Engineer: Which surface of the target does the binder cover?

Analyst: A mostly helical face of the probable chemoreceptor glutamine deamidase CheD 2 from Anaeromyxobacter, where nonpolar side chains lie among histidines and arginines. Everything said here about structures and binding is computed, not measured.

Engineer: The target sequence is MSLVTVGIGDLAVTGDPRAVIVTHGLGSCIALVAWDPGLRVGGMLHFQLPASALSPERALDAPGTFADTGIPLLFHRLYARGCRKEALVVKAAGGGSFNDRGGAFDIGRRNHAAMWRILRHARVAVVAEDVGGSRSRTVRLFLDSGRVTVQSGDQVAPL

The starting design, a 65-residue minibinder, is DDEFDVFQRFLEYISRELGDTWSVERDDRGEYRIVRRDARGRITDSFSSRDLEEVQDWFYSIFIA

Predicted starting complex, target first:
């Protein structure tokens, strides 16, 4: 088993059946996960903010930081591996709301809304979500099967 | 700090990874026009609107499709 860690603003795409793509510390951030069961290729994006205009310099350095740049880039990387949109199984987790966020009102809700706006126009269905609330989440995609799990504290559930 | 400027730079960024190129321009009347060109420079897709959000939404519908 090989861990592929995706940090804030990162994405990874792999077809290695031994890999587990993992991202930790999802507060208001969202993990967007896609899996092609025919090709056994999977990807994960961990985005932090809904719109790249919020930090233009970061949009060029780390486009995975934002929904509006990171989501197109995730799909591009999957398509570069031969995936087709109709074959992808797409799931999302995160988007929590927390009381003491500084200048942001409800970043988790805004991230979730931005994700759905983009995916709706792209005609991409999200088949499972674990979004909202006030819990921190860890998300894993297992490349040997396409399984996705969400961990919060000591509890792990399938997505 | 301009949504247009960021979007334009992002299209340039992704174009470096593609055989096709994507570009967006804004005219003096405030109309945005996004264009996809193939490797020979031919326009394969285009869309115009005074509403940048419509242009971005159209981009998602083509780019992720």
């Amino acid at each position: 088993m090989s861990l592929v860690t995706v940090g804030i603003g990162d994405l990874a795409v792999t077809g290695d059946p031994r890999a587990v793509i993992v991202t930790h510390g999802l507060g208001s951030c969202i993990a967007l996960v896609a899996w092609d069961p025919g090709l056994r290729v999977g990807g994960m994006l961990h985005f932090q903010l809904p719109a790249s205009a919020l930090s233009p310099e970061r949009a060029l350095d780390a486009p995975g930081t934002f929904a509006d740049t990171g989501i197109p880039l995730l799909f591009h990387r999957l398509y570069a591996r031969g995936c087709r949109k109709e074959a992808l199984v797409v799931k999302a987790a995160g988007g929590g709301s927390f009381n003491d966020r500084g200048g942001a009102f409800d970043i988790g809700r805004r991230n979730h809304a931005a994700m759905w706006r983009i995916l709706r126009h792209a005609r991409v269905a999200v088949v499972a979500e674990d979004v909202g609330g006030s819990r921190s989440r860890t998300v894993r995609l297992f490349l040997d099967s396409g399984r996705v799990t969400v961990q919060s504290g000591d509890q792990v559930a399938p997505l | 700090d301009d949504e247009f400027d960021v979007f334009q730079r992002f299209l340039e960024y992704i174009s470096r990874e593609l055989g096709d190129t994507w570009s967006v321009e804004r005219d003096d009347r405030g109309e945005y026009r996004i264009v996809r060109r193939d490797a020979r420079g031919r326009i394969t897709d285009s869309f115009s609107s005074r509403d940048l959000e419509e242009v971005q939404d159209w981009f998602y519908s083509i780019f992720i499709a």

How do they meet?

Analyst: Through two binder helices. On the first, Val6 rests against the target's Ser52 and Pro56, Phe10 lies on Thr69 and Pro72, and Glu17 pairs with His76 and Arg77. On the second, Phe59, Tyr60, Phe63 and Ile64 gather around the target's Pro72, while Glu53 and Asp57 form salt bridges to Arg117. This design is the initial reference, and any mutant that outranks the reference takes its place.

Engineer: What does Phe59Val do to the binder?

Analyst: It is expected to hurt badly. Phe59, on the second helix, lies against the target's Pro72, and with valine no reliable binding pose emerges. Aromatic rings stack well on proline, so the short, branched valine probably leaves a gap, though it could also unsettle the binder's own fold.

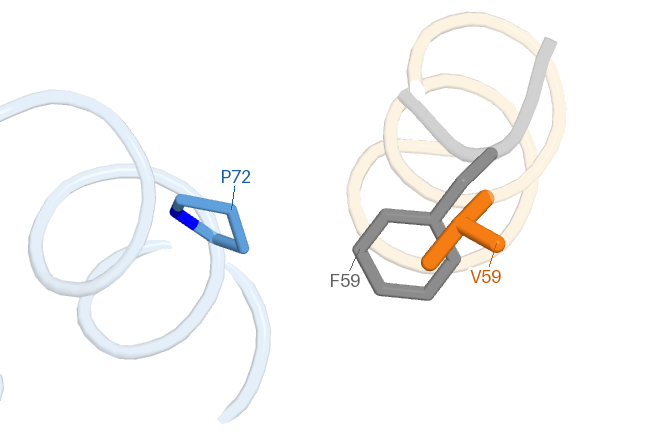
Phe59Val beside the target's Pro72, with the old side chain gray, the new one orange and target residues blue. The close-ups each come from a single predicted structure, whose polar contacts are dashed; the description keeps to bonds found in a majority of the models.

Engineer: How about Glu3Ala/Asp57Asn?

Analyst: This mutant comes out ahead in the prediction and becomes the reference. Position 3, on the first helix, only grazes the target's Ala53 either way. On the second helix, Asp57 has a salt bridge to Arg117 and a hydrogen bond to His121. Neutral Asn57 hydrogen-bonds to Arg117 instead and still rests on His121, while the binder's Glu53 stops packing against Arg117. That salt bridge from position 57 seems dispensable, but neither replacement can be credited separately.

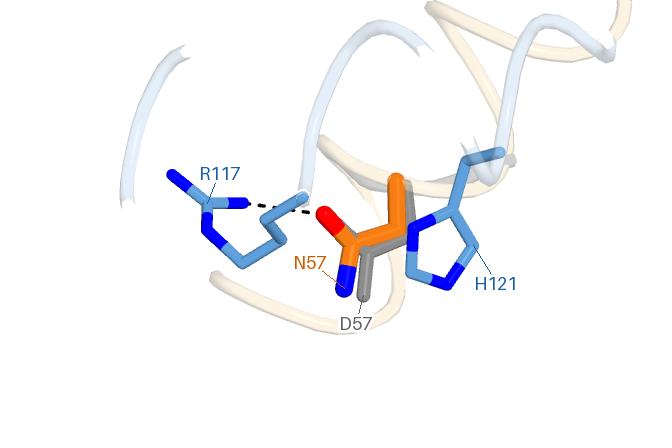
Asp57Asn with the target's Arg117 and His121.

Engineer: With both carried forward, what about Asp5Glu?

Analyst: It is predicted to be harmless, with no gain. Neither side chain at this first-helix position holds a lasting contact with the target, and the charge is unchanged. The reference stays.

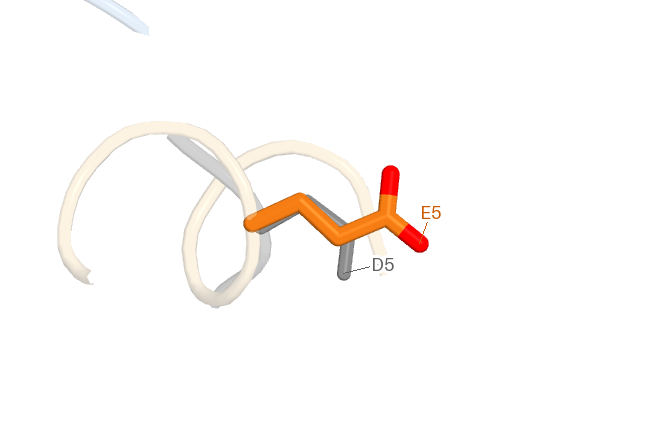
Asp5Glu, with no target residue near enough to draw.

Engineer: And Tyr60Phe/Ile64Met?

Analyst: The modelled interaction is about as strong as before, so neither is kept. On the second helix, Phe60 retains tyrosine's contacts with the target's Pro72 and Ile118 and adds Asp68. Met64, like isoleucine, touches Pro72, Phe75 and Ala122 and hydrogen-bonds to Tyr79 through its backbone, and it also reaches Ile71 and Ile118. Both preserve the nonpolar character of the patch, which may matter more than the added contacts.

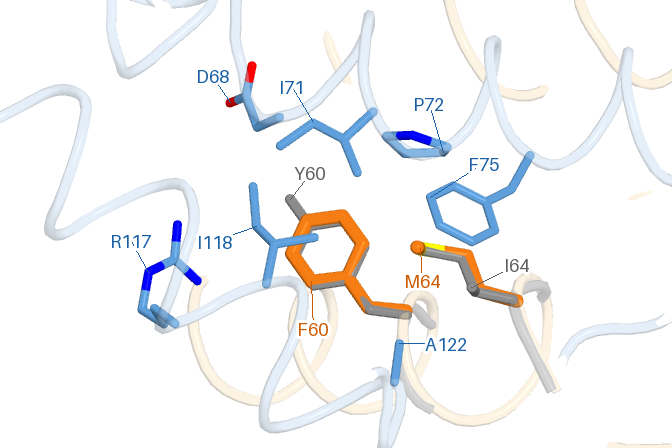
Tyr60Phe/Ile64Met among the target's Asp68, Ile71, Pro72, Phe75, Arg117, Ile118 and Ala122.

Engineer: What happens with Arg29Gly/Glu31Val?

Analyst: The prediction is essentially unchanged, and the reference stands. The binder's position 29 is in a loop and position 31 on the second strand. Neither engages the target consistently before or after, which probably explains why removing their charges matters so little.

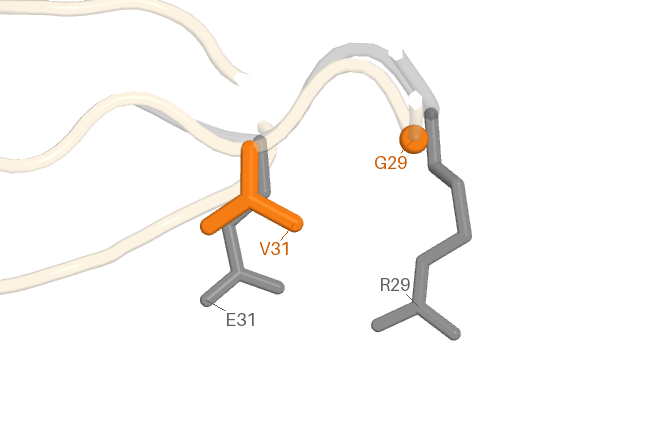
Arg29Gly/Glu31Val, with no target residue in drawing range.

Engineer: How does Val6Glu/Phe10Asn fare?

Analyst: It comes out far behind in the prediction, with no dependable pose. In the reference, these first-helix residues cover the target's Ser52, Pro56, Thr69 and Pro72. A charged glutamate and a small polar asparagine would be costly to strip of water against such a weakly polar surface. That is a plausible cause, but either replacement could account for the loss.

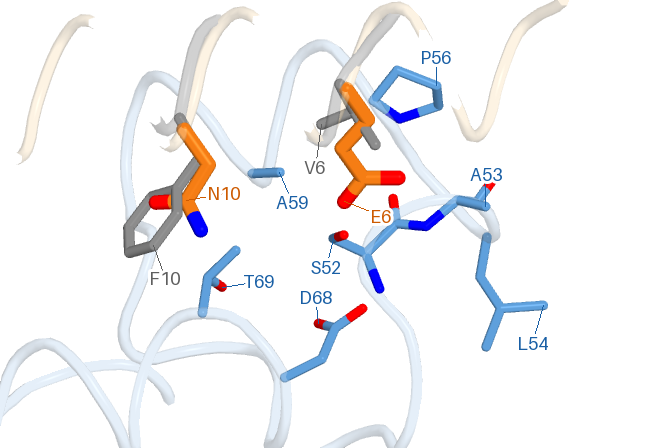
Val6Glu/Phe10Asn laid onto the earlier design's pose, near the target's Ser52, Ala53, Leu54, Pro56, Ala59, Asp68 and Thr69.

Engineer: What of Asp2Val/Ile64Gln?

Analyst: The modelled interaction gets much weaker. At the start of the first helix, Val2 keeps aspartate's contact with the target's Pro56 and adds Ala53. Gln64, however, gives up Pro72, Phe75, Ala122 and the backbone hydrogen bond, and merely brushes Tyr79. The binder's Glu53 also loses its salt bridge to Arg117. A polar amide in that hydrophobic patch is the likelier cause, although the pair leaves this unproven.

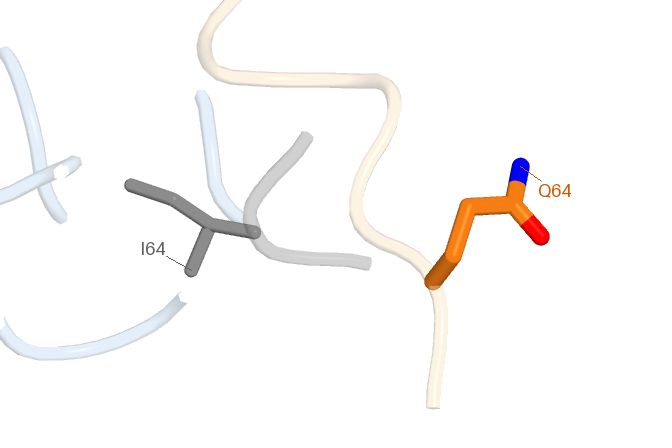
Ile64Gln, with the old binder laid onto the new pose and no target residue close enough to show.

Engineer: And Val6Phe/Ser61Thr?

Analyst: That pair is predicted to be very harmful. Phe6 keeps valine's contacts with the target's Ser52 and Pro56 and extends to Ala59, Leu60 and Thr69. On the second helix, Ser61 hardly meets His121 and Ala122, whereas Thr61 hydrogen-bonds to the backbone of His121. These gains do not explain the loss. The ring may crowd the first helix, or branched threonine may suit the second poorly.

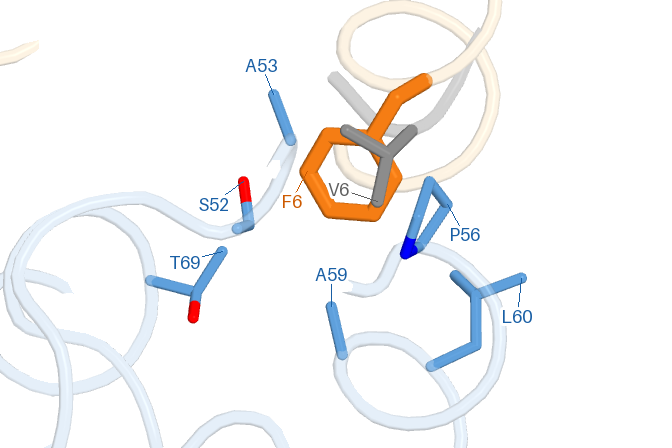
Val6Phe with the target's Ser52, Ala53, Pro56, Ala59, Leu60 and Thr69.

Engineer: What does Asp2Ala do?

Analyst: It is expected neither to help nor to hurt, and is not adopted. Asp2 leans on the target's Pro56, while the shorter alanine scarcely reaches it. This contact at the tip of the helix appears to contribute little.

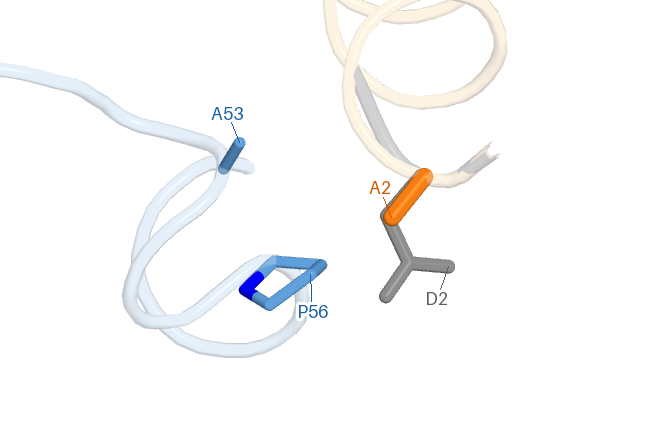
Asp2Ala near the target's Ala53 and Pro56.

Engineer: How about Ala3Arg/Phe59Asn?

Analyst: In the prediction, this mutant falls far behind. Arg3, like alanine, only skims the target's Ala53, but Asn59 loses the contact with Pro72. Elsewhere, the binder's Val6 leaves Ser52 and Glu17 lets go of His76, while Ile14 picks up Leu73 and Tyr60 picks up His121. Since valine alone at position 59 is also very harmful in the prediction, the missing ring is the main suspect, though arginine may contribute.

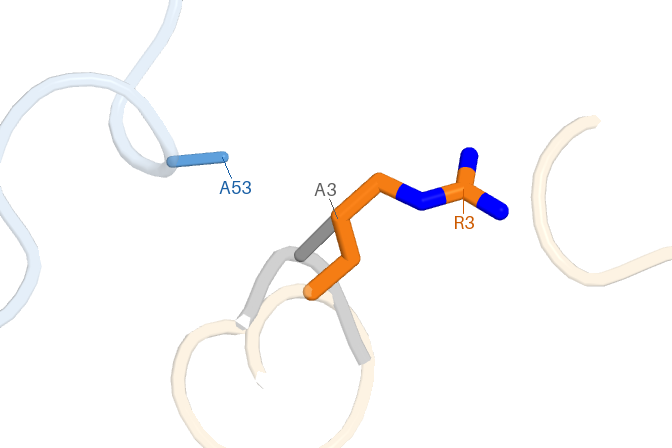
Ala3Arg beside the target's Ala53.

Engineer: What about Val6Ala?

Analyst: The modelled interaction gets stronger, and this mutant becomes the reference. Alanine still touches the target's Ser52 and Pro56, and its neighbours adjust: the binder's Asp2 gains Ala53, Asp5 gains Pro56, and Arg9 moves from Leu60 to Pro56. A smaller side chain probably lets the first helix settle closer, and alanine also favors helices more than valine does. This fits the poor predictions for the mutants with larger glutamate or phenylalanine here.

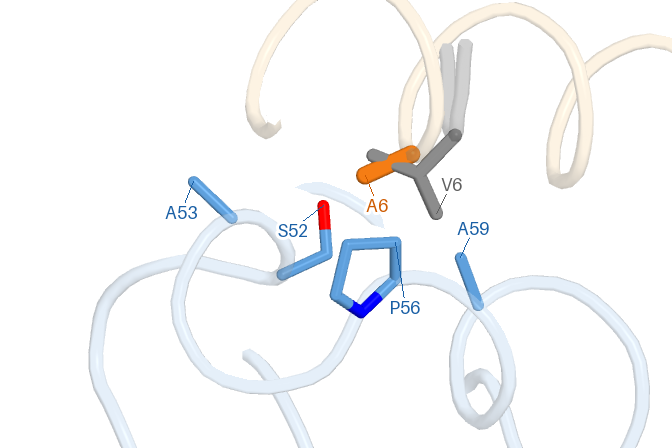
Val6Ala with the target's Ser52, Ala53, Pro56 and Ala59.

Engineer: With Ala6 now in place, what does Tyr60Phe/Ser61Ala do?

Analyst: It comes out level in the prediction and is not kept. In this reference, Tyr60 hydrogen-bonds to the backbone of the target's Asp68. Phenylalanine lacks the hydroxyl for that, but packs against Asp68 and stays on Pro72 and Ile118. Ala61, like serine, sits at the fringe of His121 and Ala122. The ring at position 60 seems to matter more than its hydroxyl.

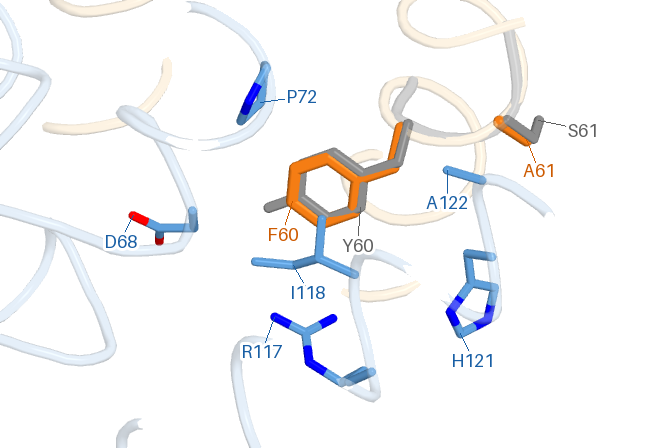
Tyr60Phe/Ser61Ala among the target's Asp68, Pro72, Arg117, Ile118, His121 and Ala122.

Engineer: And Glu12Gly/Ile64Met?

Analyst: The pair is predicted to be harmless, but no better. On the first helix, Gly12 gives up glutamate's contact with the target's Leu60. Met64 keeps isoleucine's contacts and adds Ile71 and Ile118, while the binder's Glu17 stops packing against His76. Either these shifts are minor or they offset one another.

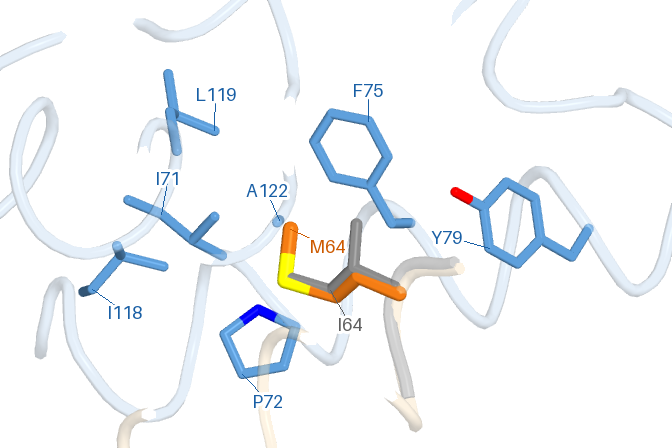
Ile64Met with the target's Ile71, Pro72, Phe75, Tyr79, Ile118, Leu119 and Ala122.

Engineer: What does Ile64Met do by itself?

Analyst: The modelled interaction holds steady, as does the reference. Methionine retains the target's Pro72, Phe75 and Ala122 and the backbone bond to Tyr79, and adds Ile71. The binder's Glu17 again loses its packing against His76. The site apparently accepts either hydrophobic side chain, which also suggests that Glu12Gly costs little in the previous mutant.

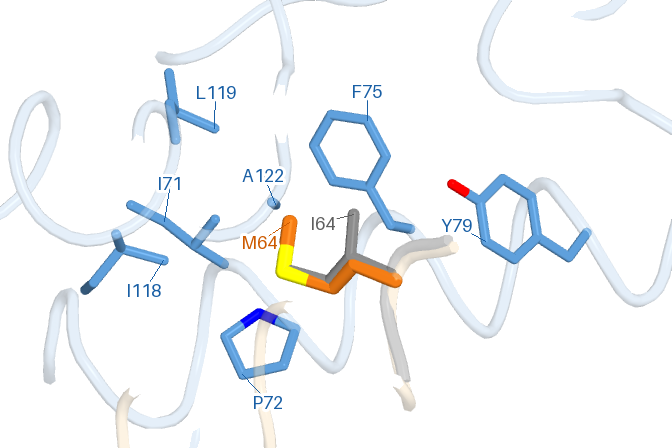
Ile64Met alone, surrounded by the target's Ile71, Pro72, Phe75, Tyr79, Ile118, Leu119 and Ala122.

Engineer: What about Asp5Glu on the present reference?

Analyst: Once more it is expected to make no real difference. The binder's position 5 now touches the target's Pro56, but either acid makes that contact, so the extra methylene seems to offer nothing. Aspartate stays.

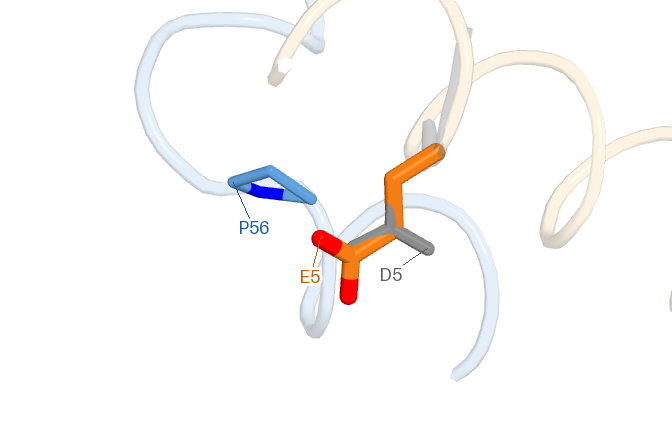
Asp5Glu next to the target's Pro56.

Engineer: How does Ala3Gly/Arg16Trp fare?

Analyst: It is expected to hurt severely. Both positions are on the first helix and, before and after, only graze the target, position 3 at Ala53 and position 16 at Leu60. The visible change is at the binder's Glu17, which loses both its hydrogen bond and its packing with His76. Bulky tryptophan might displace its neighbour, or glycine might loosen the helix. The pair cannot separate those explanations.

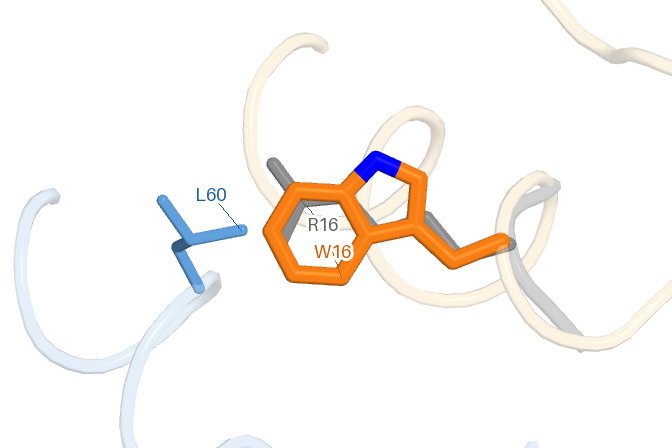
Arg16Trp near the target's Leu60.

Engineer: Which design is best overall?

Analyst: The one carrying Glu3Ala/Val6Ala/Asp57Asn. It comes out far ahead of the start in the prediction, with a confidently modelled interface.

Its sequence is DDAFDAFQRFLEYISRELGDTWSVERDDRGEYRIVRRDARGRITDSFSSRDLEEVQNWFYSIFIA

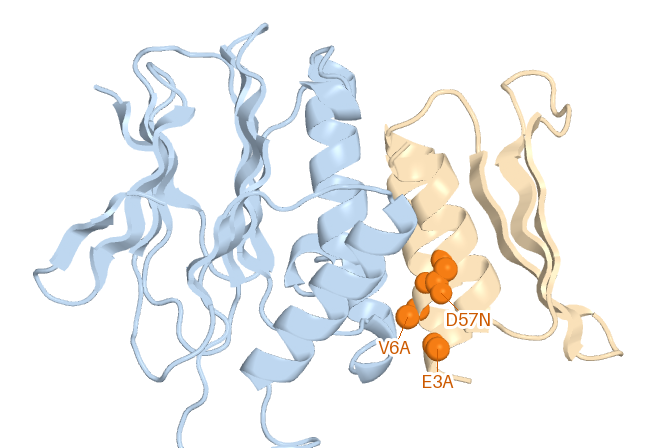
The whole final complex, with the target pale blue, the binder pale orange and side chains that differ from the start as orange spheres.

Engineer: So what does this target want from a binder?

Analyst: The predictions favor a nonpolar cluster around the target's Pro72, built from the binder's Phe10, Phe59, Tyr60, Phe63 and Ile64. They favor keeping phenylalanine at 59, and accept tyrosine or phenylalanine at 60 and isoleucine or methionine at 64. Support for Phe10 comes from a paired replacement, and for Phe63 from contacts alone. Against the target's Ser52 and Pro56, they favor a small alanine at binder position 6.

Around that cluster, the best design has polar partners: Glu17 for the target's His76 and Arg77, Glu53 for Arg117, and Asn57 for His121, with Asn57 favored in combination with Ala3. The predictions argue against shrinking position 59 and, less certainly because the replacements come in pairs, against polar side chains at 10 or 64, bulk or charge at 6, and changes that break Glu17's hydrogen bond to His76. Extra contacts alone do not ensure a better prediction.